Designing a minibinder against endoribonuclease YbeY

The target is endoribonuclease YbeY from the Parcubacteria group: MIELEINNQTIFRVSTKKIISLLSLAQKQIKQKGQKNISLAFVSPIQIKKLNKIYRKKDEVTDVLSFEDDGASPELGEIIICVIRAQKQAREFKHSLEKEVLRLALHGYLHLSGYDHVKENEAVEMEALEEKLMHKFYAKN

The starting binder is: MKLVKQATFPIPMEGKSNKEILKEMLKIAKKFVKEELGIDASDLESDSEEQLNAFEVTKGNTEYYVEITLNEEEGTIIVNIYEYEQ

Predicted structure:
């Protein structure tokens, strides 16, 4: 089961139910057991650049950052999304901002959930999994 | 990031939906960007589904972040233009 806390410092609005539904679909697909708590934050380019510099030593804007939680289960971690970069990417991919935000949330969740258990070349496998889940999610719509 | 331009503008709000107000905010900001930076941001159409009071523009190798803050009680907006540092 996915428990989601959203911290939104922007005017952007997205359905919490849609995010939980997508991440729950992903949790079933990767056979992740138990309850997982996730913090999701929507931030400005200024905010995410500062975080990227502090925690990744990269003084640049990025679309998403994820941070594993040090605590015991059920805390999985934090996903931080730059909505302006998501908008730019949505335009490039010719789909809605909502779809791109959902895609980035899924991407961050997968990073937090299963990457520690899979070998290199995971990027190709992860991209294929993301596309499958996004397609399945929107086919149910 | 460095704030390089800032201005306050009146915004007509009476009888307007939140979507109409956002559209007007973006229109005012794009005009300000054109006047101050010489960048024509009219091609940055927010597709009708976009709900952001901010956007990015580029001139040469310089990238800018434009952010709009609404003061409903005064009927004004503040447009901030930030320059990304190299």

Every structure and effect here is computed rather than measured, with each outcome reflecting how a model judges its predicted interface.

What happens when the binder takes the mutations E63R and Y65L? The modelled interaction gets weaker, and the candidate has no reliable placement. Binder E63 forms salt bridges with target R85 and K88, which arginine would probably repel. Leucine also removes the ring that lies against target P45, I46 and I84. Either change could be responsible, and the starting design remains the incumbent.

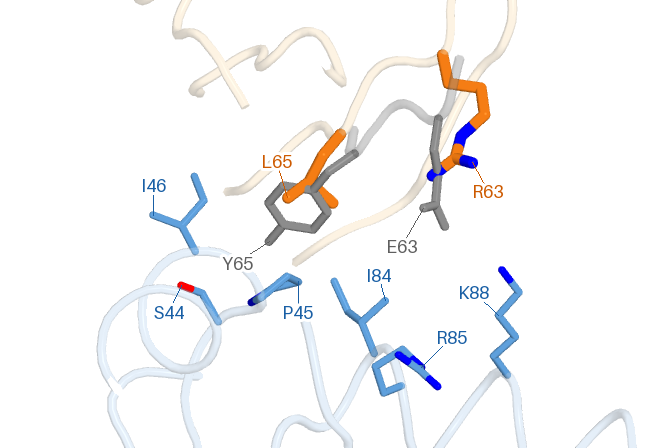
Y65L and E63R near target P45, I46, I84, R85 and K88, with old side chains gray, new ones orange and target residues blue. Dashes in these pictures mark polar contacts in a single prediction; the text counts only contacts that most of the models share.

Does P12D, in a binder loop, make a difference? The prediction stays about level. Neither proline nor aspartate keeps steady contact with the target, and the mutation is not kept.

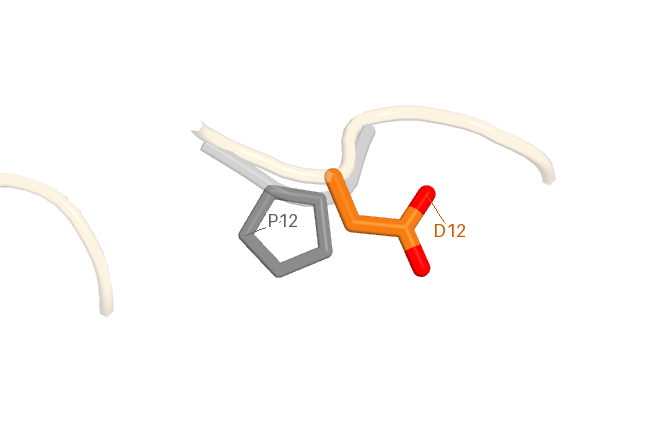
P12D, with the old binder laid onto the new pose and no target residue nearby.

How do E49D and Y65W fare together? They are strongly disfavored by the calculation, which finds no convincing pose. Binder E49 only grazes target S96, whereas binder Y65 sits against target P45, I46 and I84. Tryptophan may be too bulky there, though this pair cannot isolate its effect.

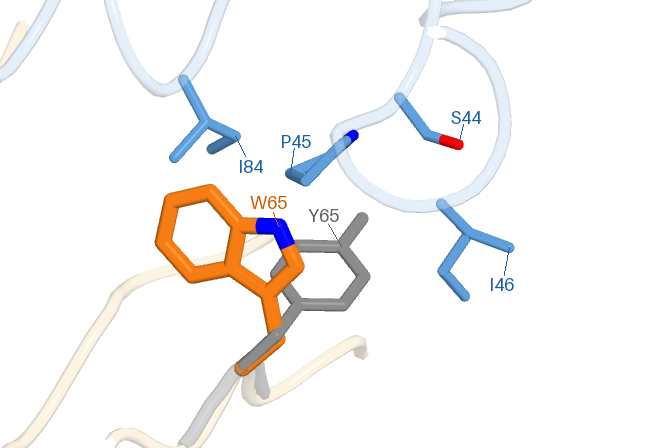
Y65W laid onto the earlier pose, beside target S44, P45, I46 and I84.

What about M1Q with E56P? Predicted affinity is far lower, and the placement is uncertain. In the incumbent, M1 touches target I46, while E56 rests on target I84 and pairs with R85. Proline removes that charge and may distort the binder's second strand; glutamine makes the first residue more polar.

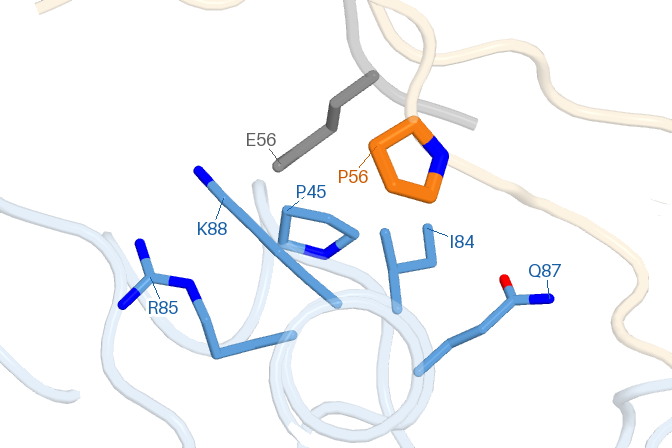
E56P near target P45, I84, R85, Q87 and K88.

Do L22F and E49R help? This candidate is less likely to bind, by the model. Phenylalanine might crowd the spot where L22, in the binder's helix, meets target I11, and arginine reverses a charge near target S96. Without a dependable pose, the cause stays open.

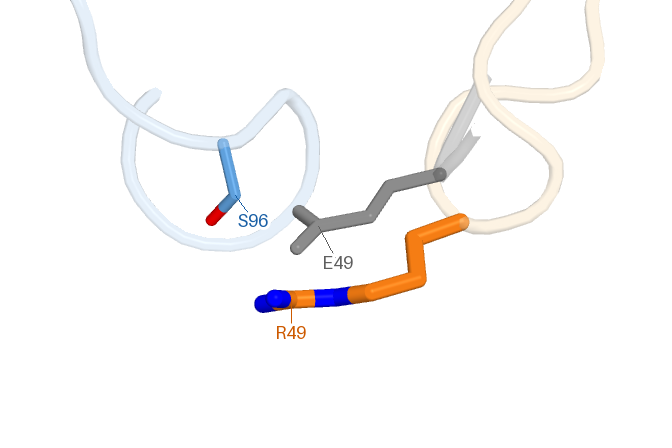
E49R laid onto the earlier pose, beside target S96.

What follows from K30I and E56D? The pair comes out ahead in the prediction and becomes the incumbent. Binder position 30 has no steady target contact either way. The shorter D56 keeps its contacts with target I84 and R85 and adds a backbone hydrogen bond to R91. Binder D43 and L44 also engage R91, and binder E50 meets target S96, while binder L52 leaves I84. The binder may have shifted, but neither mutation can take sole credit.

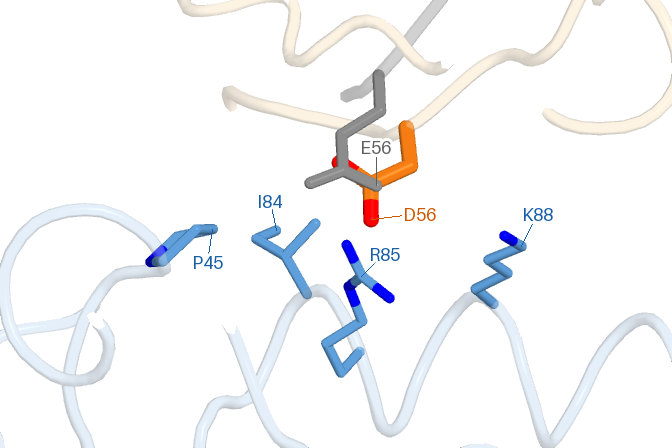
E56D near target P45, I84, R85 and K88.

What does Y65F do on its own? The modelled interaction gets much weaker, with no trustworthy pose. Phenylalanine keeps the ring that lies on target P45 and I84 and lacks only the hydroxyl. That group therefore seems important, although the contacts do not show why.

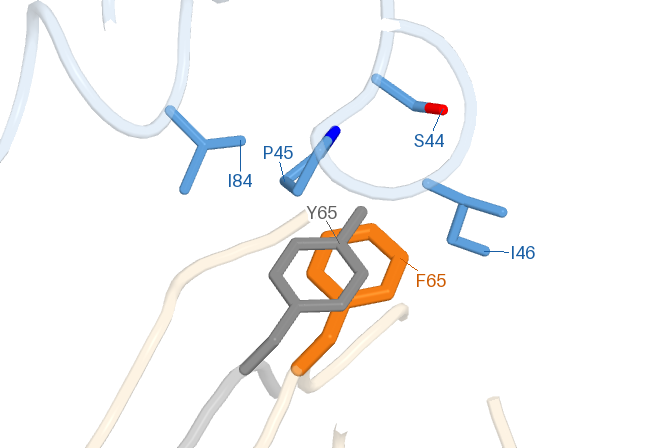
Y65F near target S44, P45, I46 and I84.

How does T58D, on the binder's second strand, fare? Predicted affinity is higher, and the mutation is kept. Threonine hardly reaches target K88, whereas aspartate forms a salt bridge with it. Matching that positive charge plausibly explains the gain, even as binder E50 moves from target S96, L97 and E98 to F12.

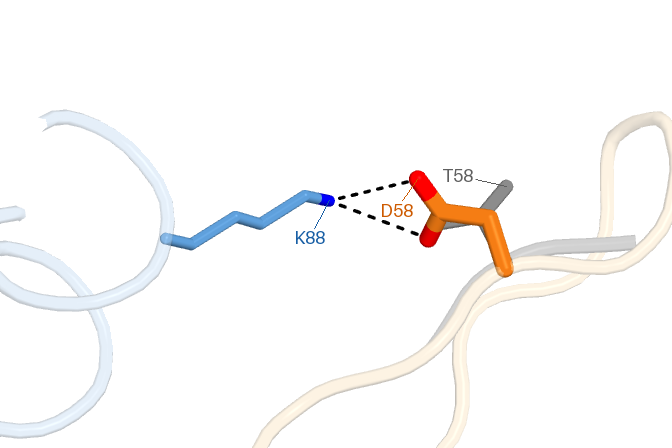
T58D beside target K88.

What if E49D is made alone? It is favored by the calculation and joins the incumbent. Neither acid holds a steady target contact here, so the effect is probably indirect. Neighboring binder E50 leaves target F12, returns to S96 and regains hydrogen bonds to the backbone of L97 and E98. This points to Y65W as the problem in the earlier pair, though the background differs.

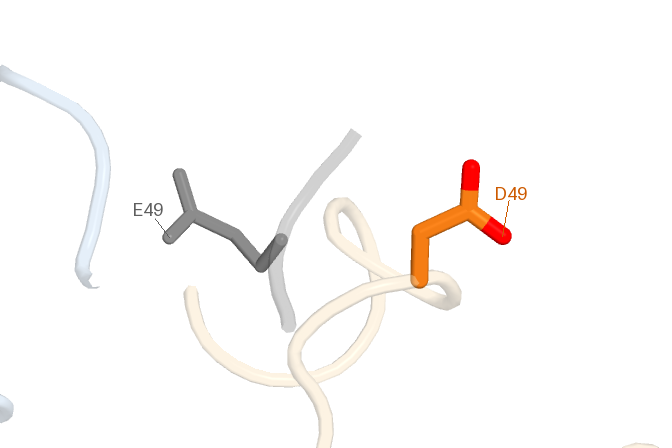
E49D, with the old binder laid onto the new pose and no target residue nearby.

How does the binder respond to E50L and E63Y? It comes out far behind in the prediction and cannot be placed with confidence. A leucine side chain cannot hydrogen bond to the backbone of target L97 and E98, and tyrosine lacks the charge that pairs with target R85 and K88. Either loss could matter.

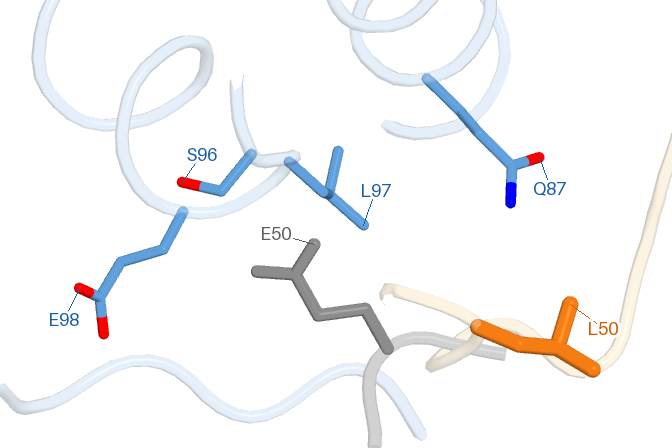
E50L near target Q87, S96, L97 and E98.

What about E50Q with D56E, which restores the original glutamate? The modelled interaction gets stronger, making this the incumbent. Binder Q50 lies against target F12 and R13 and hydrogen bonds to the R13 backbone. Binder D49 takes over at target S96 and the L97 backbone, so the loop now holds both patches. Binder E56 keeps the aspartate's contacts and adds packing against target R85, while binder L52 regains target I84. The broader coverage may explain the gain, but the mutations' shares are unknown.

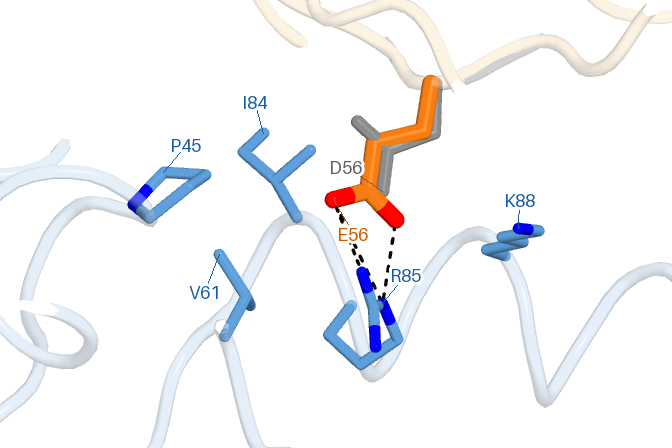
D56E near target P45, V61, I84, R85 and K88.

Does L52M suit this binder loop? Predicted affinity is lower. Methionine keeps leucine's contacts with target I11, F12, I84, Q87 and L97 and even adds V83, but binder D49 loses its hold on target S96 and the L97 backbone. The longer side chain may displace the loop, so L52 stays.

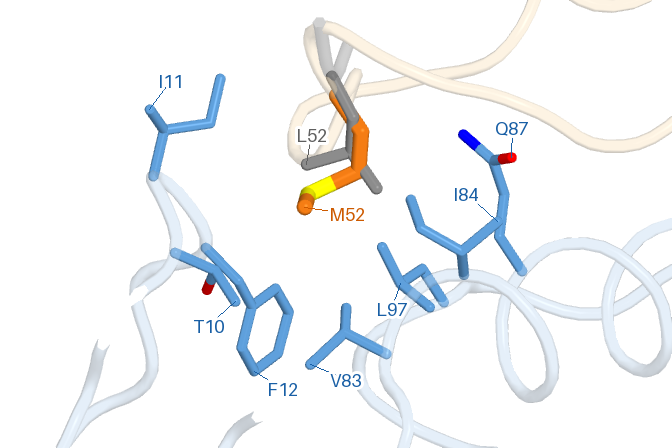
L52M among target I11, F12, V83, I84, Q87 and L97.

What do E56F and Y84D bring? The candidate is disfavored by the calculation. Binder F56 still lies on target I84, R85 and K88 but loses the R85 salt bridge and the hydrogen bond to R91. Binder D84 trades tyrosine's packing on target V61 for a salt bridge with K49. Binder Q50 also loses target F12 and its bond to R13, and the new contacts apparently do not compensate.

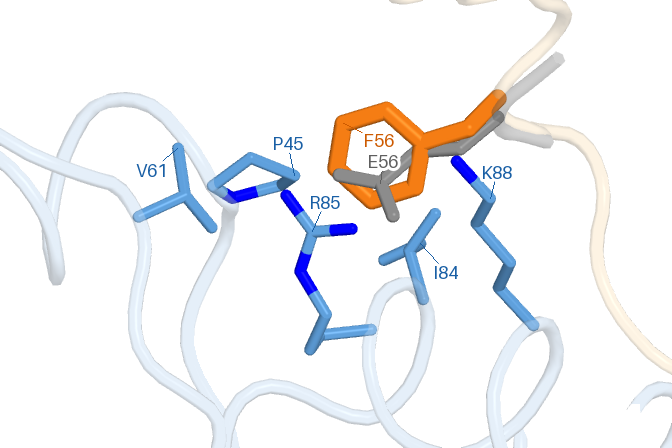
E56F near target P45, V61, I84, R85 and K88.

Does Q51S matter? It comes out behind in the prediction. Both side chains only brush target I11, so the contacts do not explain the result.

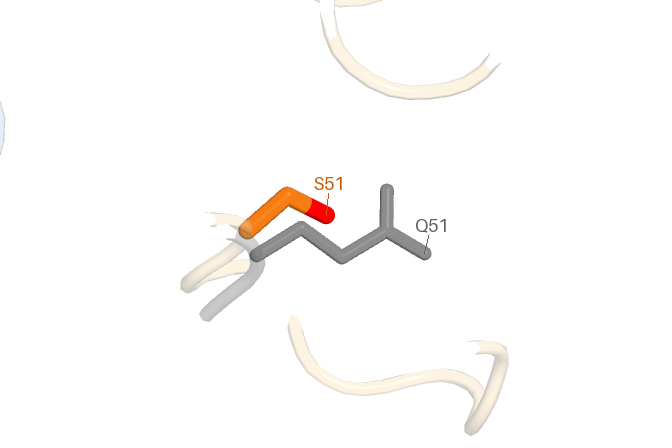
Q51S, with no target residue close enough to draw.

How do D49V and Q50W compare with the incumbent? The candidate is much less likely to bind, by the model. Valine touches target Q87 instead of S96 and L97, and tryptophan finds no lasting contact. The hydrogen bonds to the target backbone at L97 and R13 disappear, suggesting that this stretch needs polar side chains.

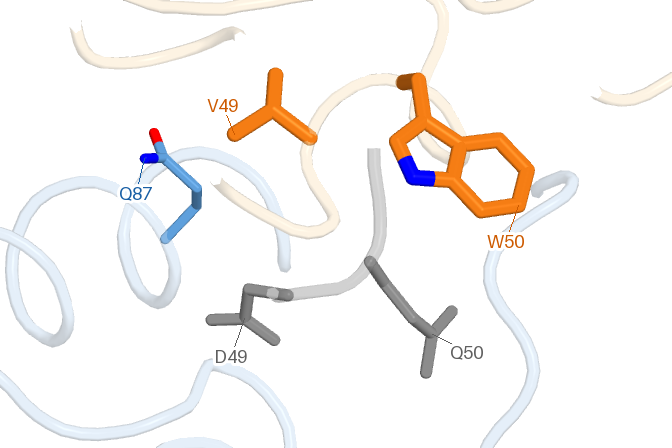
D49V and Q50W near target Q87, with the old binder laid onto the new pose.

What is the effect of N53I? Predicted affinity is far lower. Isoleucine touches target I11, as asparagine does, but binder D49 loses target S96 and its bond to L97, and binder Q50 leaves target F12. Asparagine readily adopts backbone shapes that branched isoleucine resists, so it may be shaping the loop.

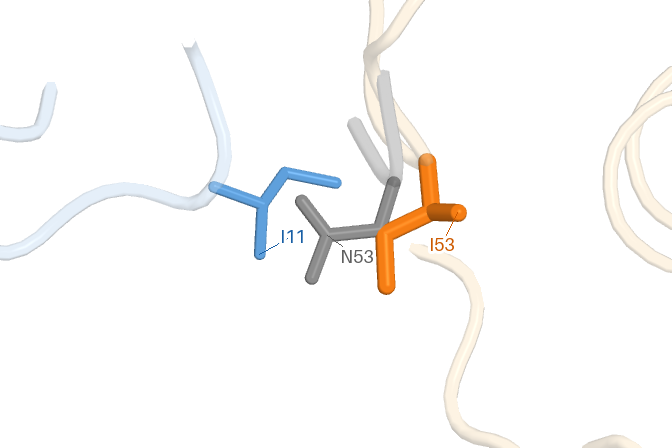
N53I beside target I11.

What happens with A54V and E56I? The modelled interaction gets much weaker. Both binder residues still touch target I84, but isoleucine cannot form the salt bridge with target R85, and binder D49 and Q50 again lose contacts. The missing charge, the extra bulk at position 54, or both may be responsible.

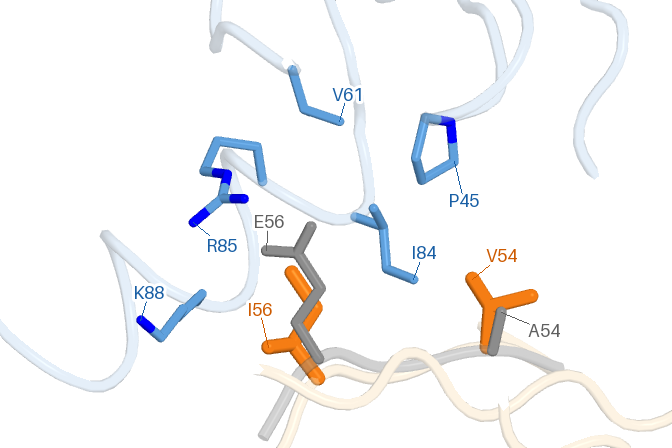
E56I and A54V near target P45, V61, I84, R85 and K88.

The best design carries K30I, E49D, E50Q and T58D and has a confidently modelled interface. It comes out far ahead of the start in the prediction: MKLVKQATFPIPMEGKSNKEILKEMLKIAIKFVKEELGIDASDLESDSDQQLNAFEVDKGNTEYYVEITLNEEEGTIIVNIYEYEQ

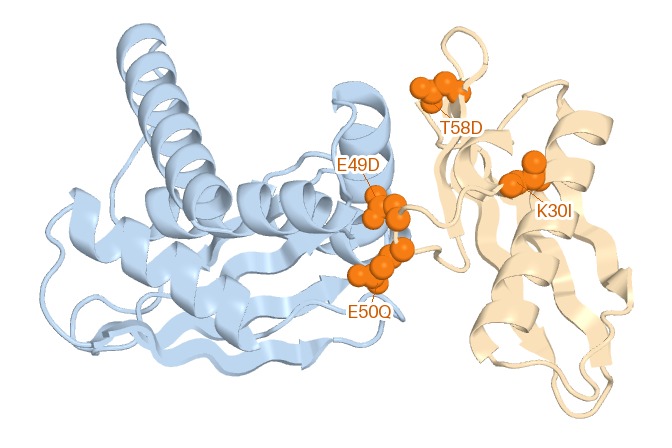
The final complex, with the target pale blue, the binder pale orange and side chains that differ from the start as orange spheres.

The predictions favor a binder that meets this target's positive charges with acids: E56 at target R85, D58 at K88, E63 at both, and D43 at R91. Only D58 has its benefit isolated, and position 56 accommodates either acid. Beside these, binder Y65 covers target P45, I46 and I84, a small A54 rests on I84, and binder L52 fills the largely hydrophobic patch around target I11, F12 and L97. The predictions also favor a polar binder loop, with D49 and Q50 bonding to the target backbone and Q51 and N53 left intact.

They argue against removing the acids at binder positions 56 and 63, replacing Y65 even with phenylalanine, lengthening L52 to methionine, or putting hydrophobic side chains at 49, 50 and 53. Several of these warnings rest on paired mutations, but L52M and N53I each show that a residue can keep its own contacts and still lower predicted affinity as its neighbors lose theirs.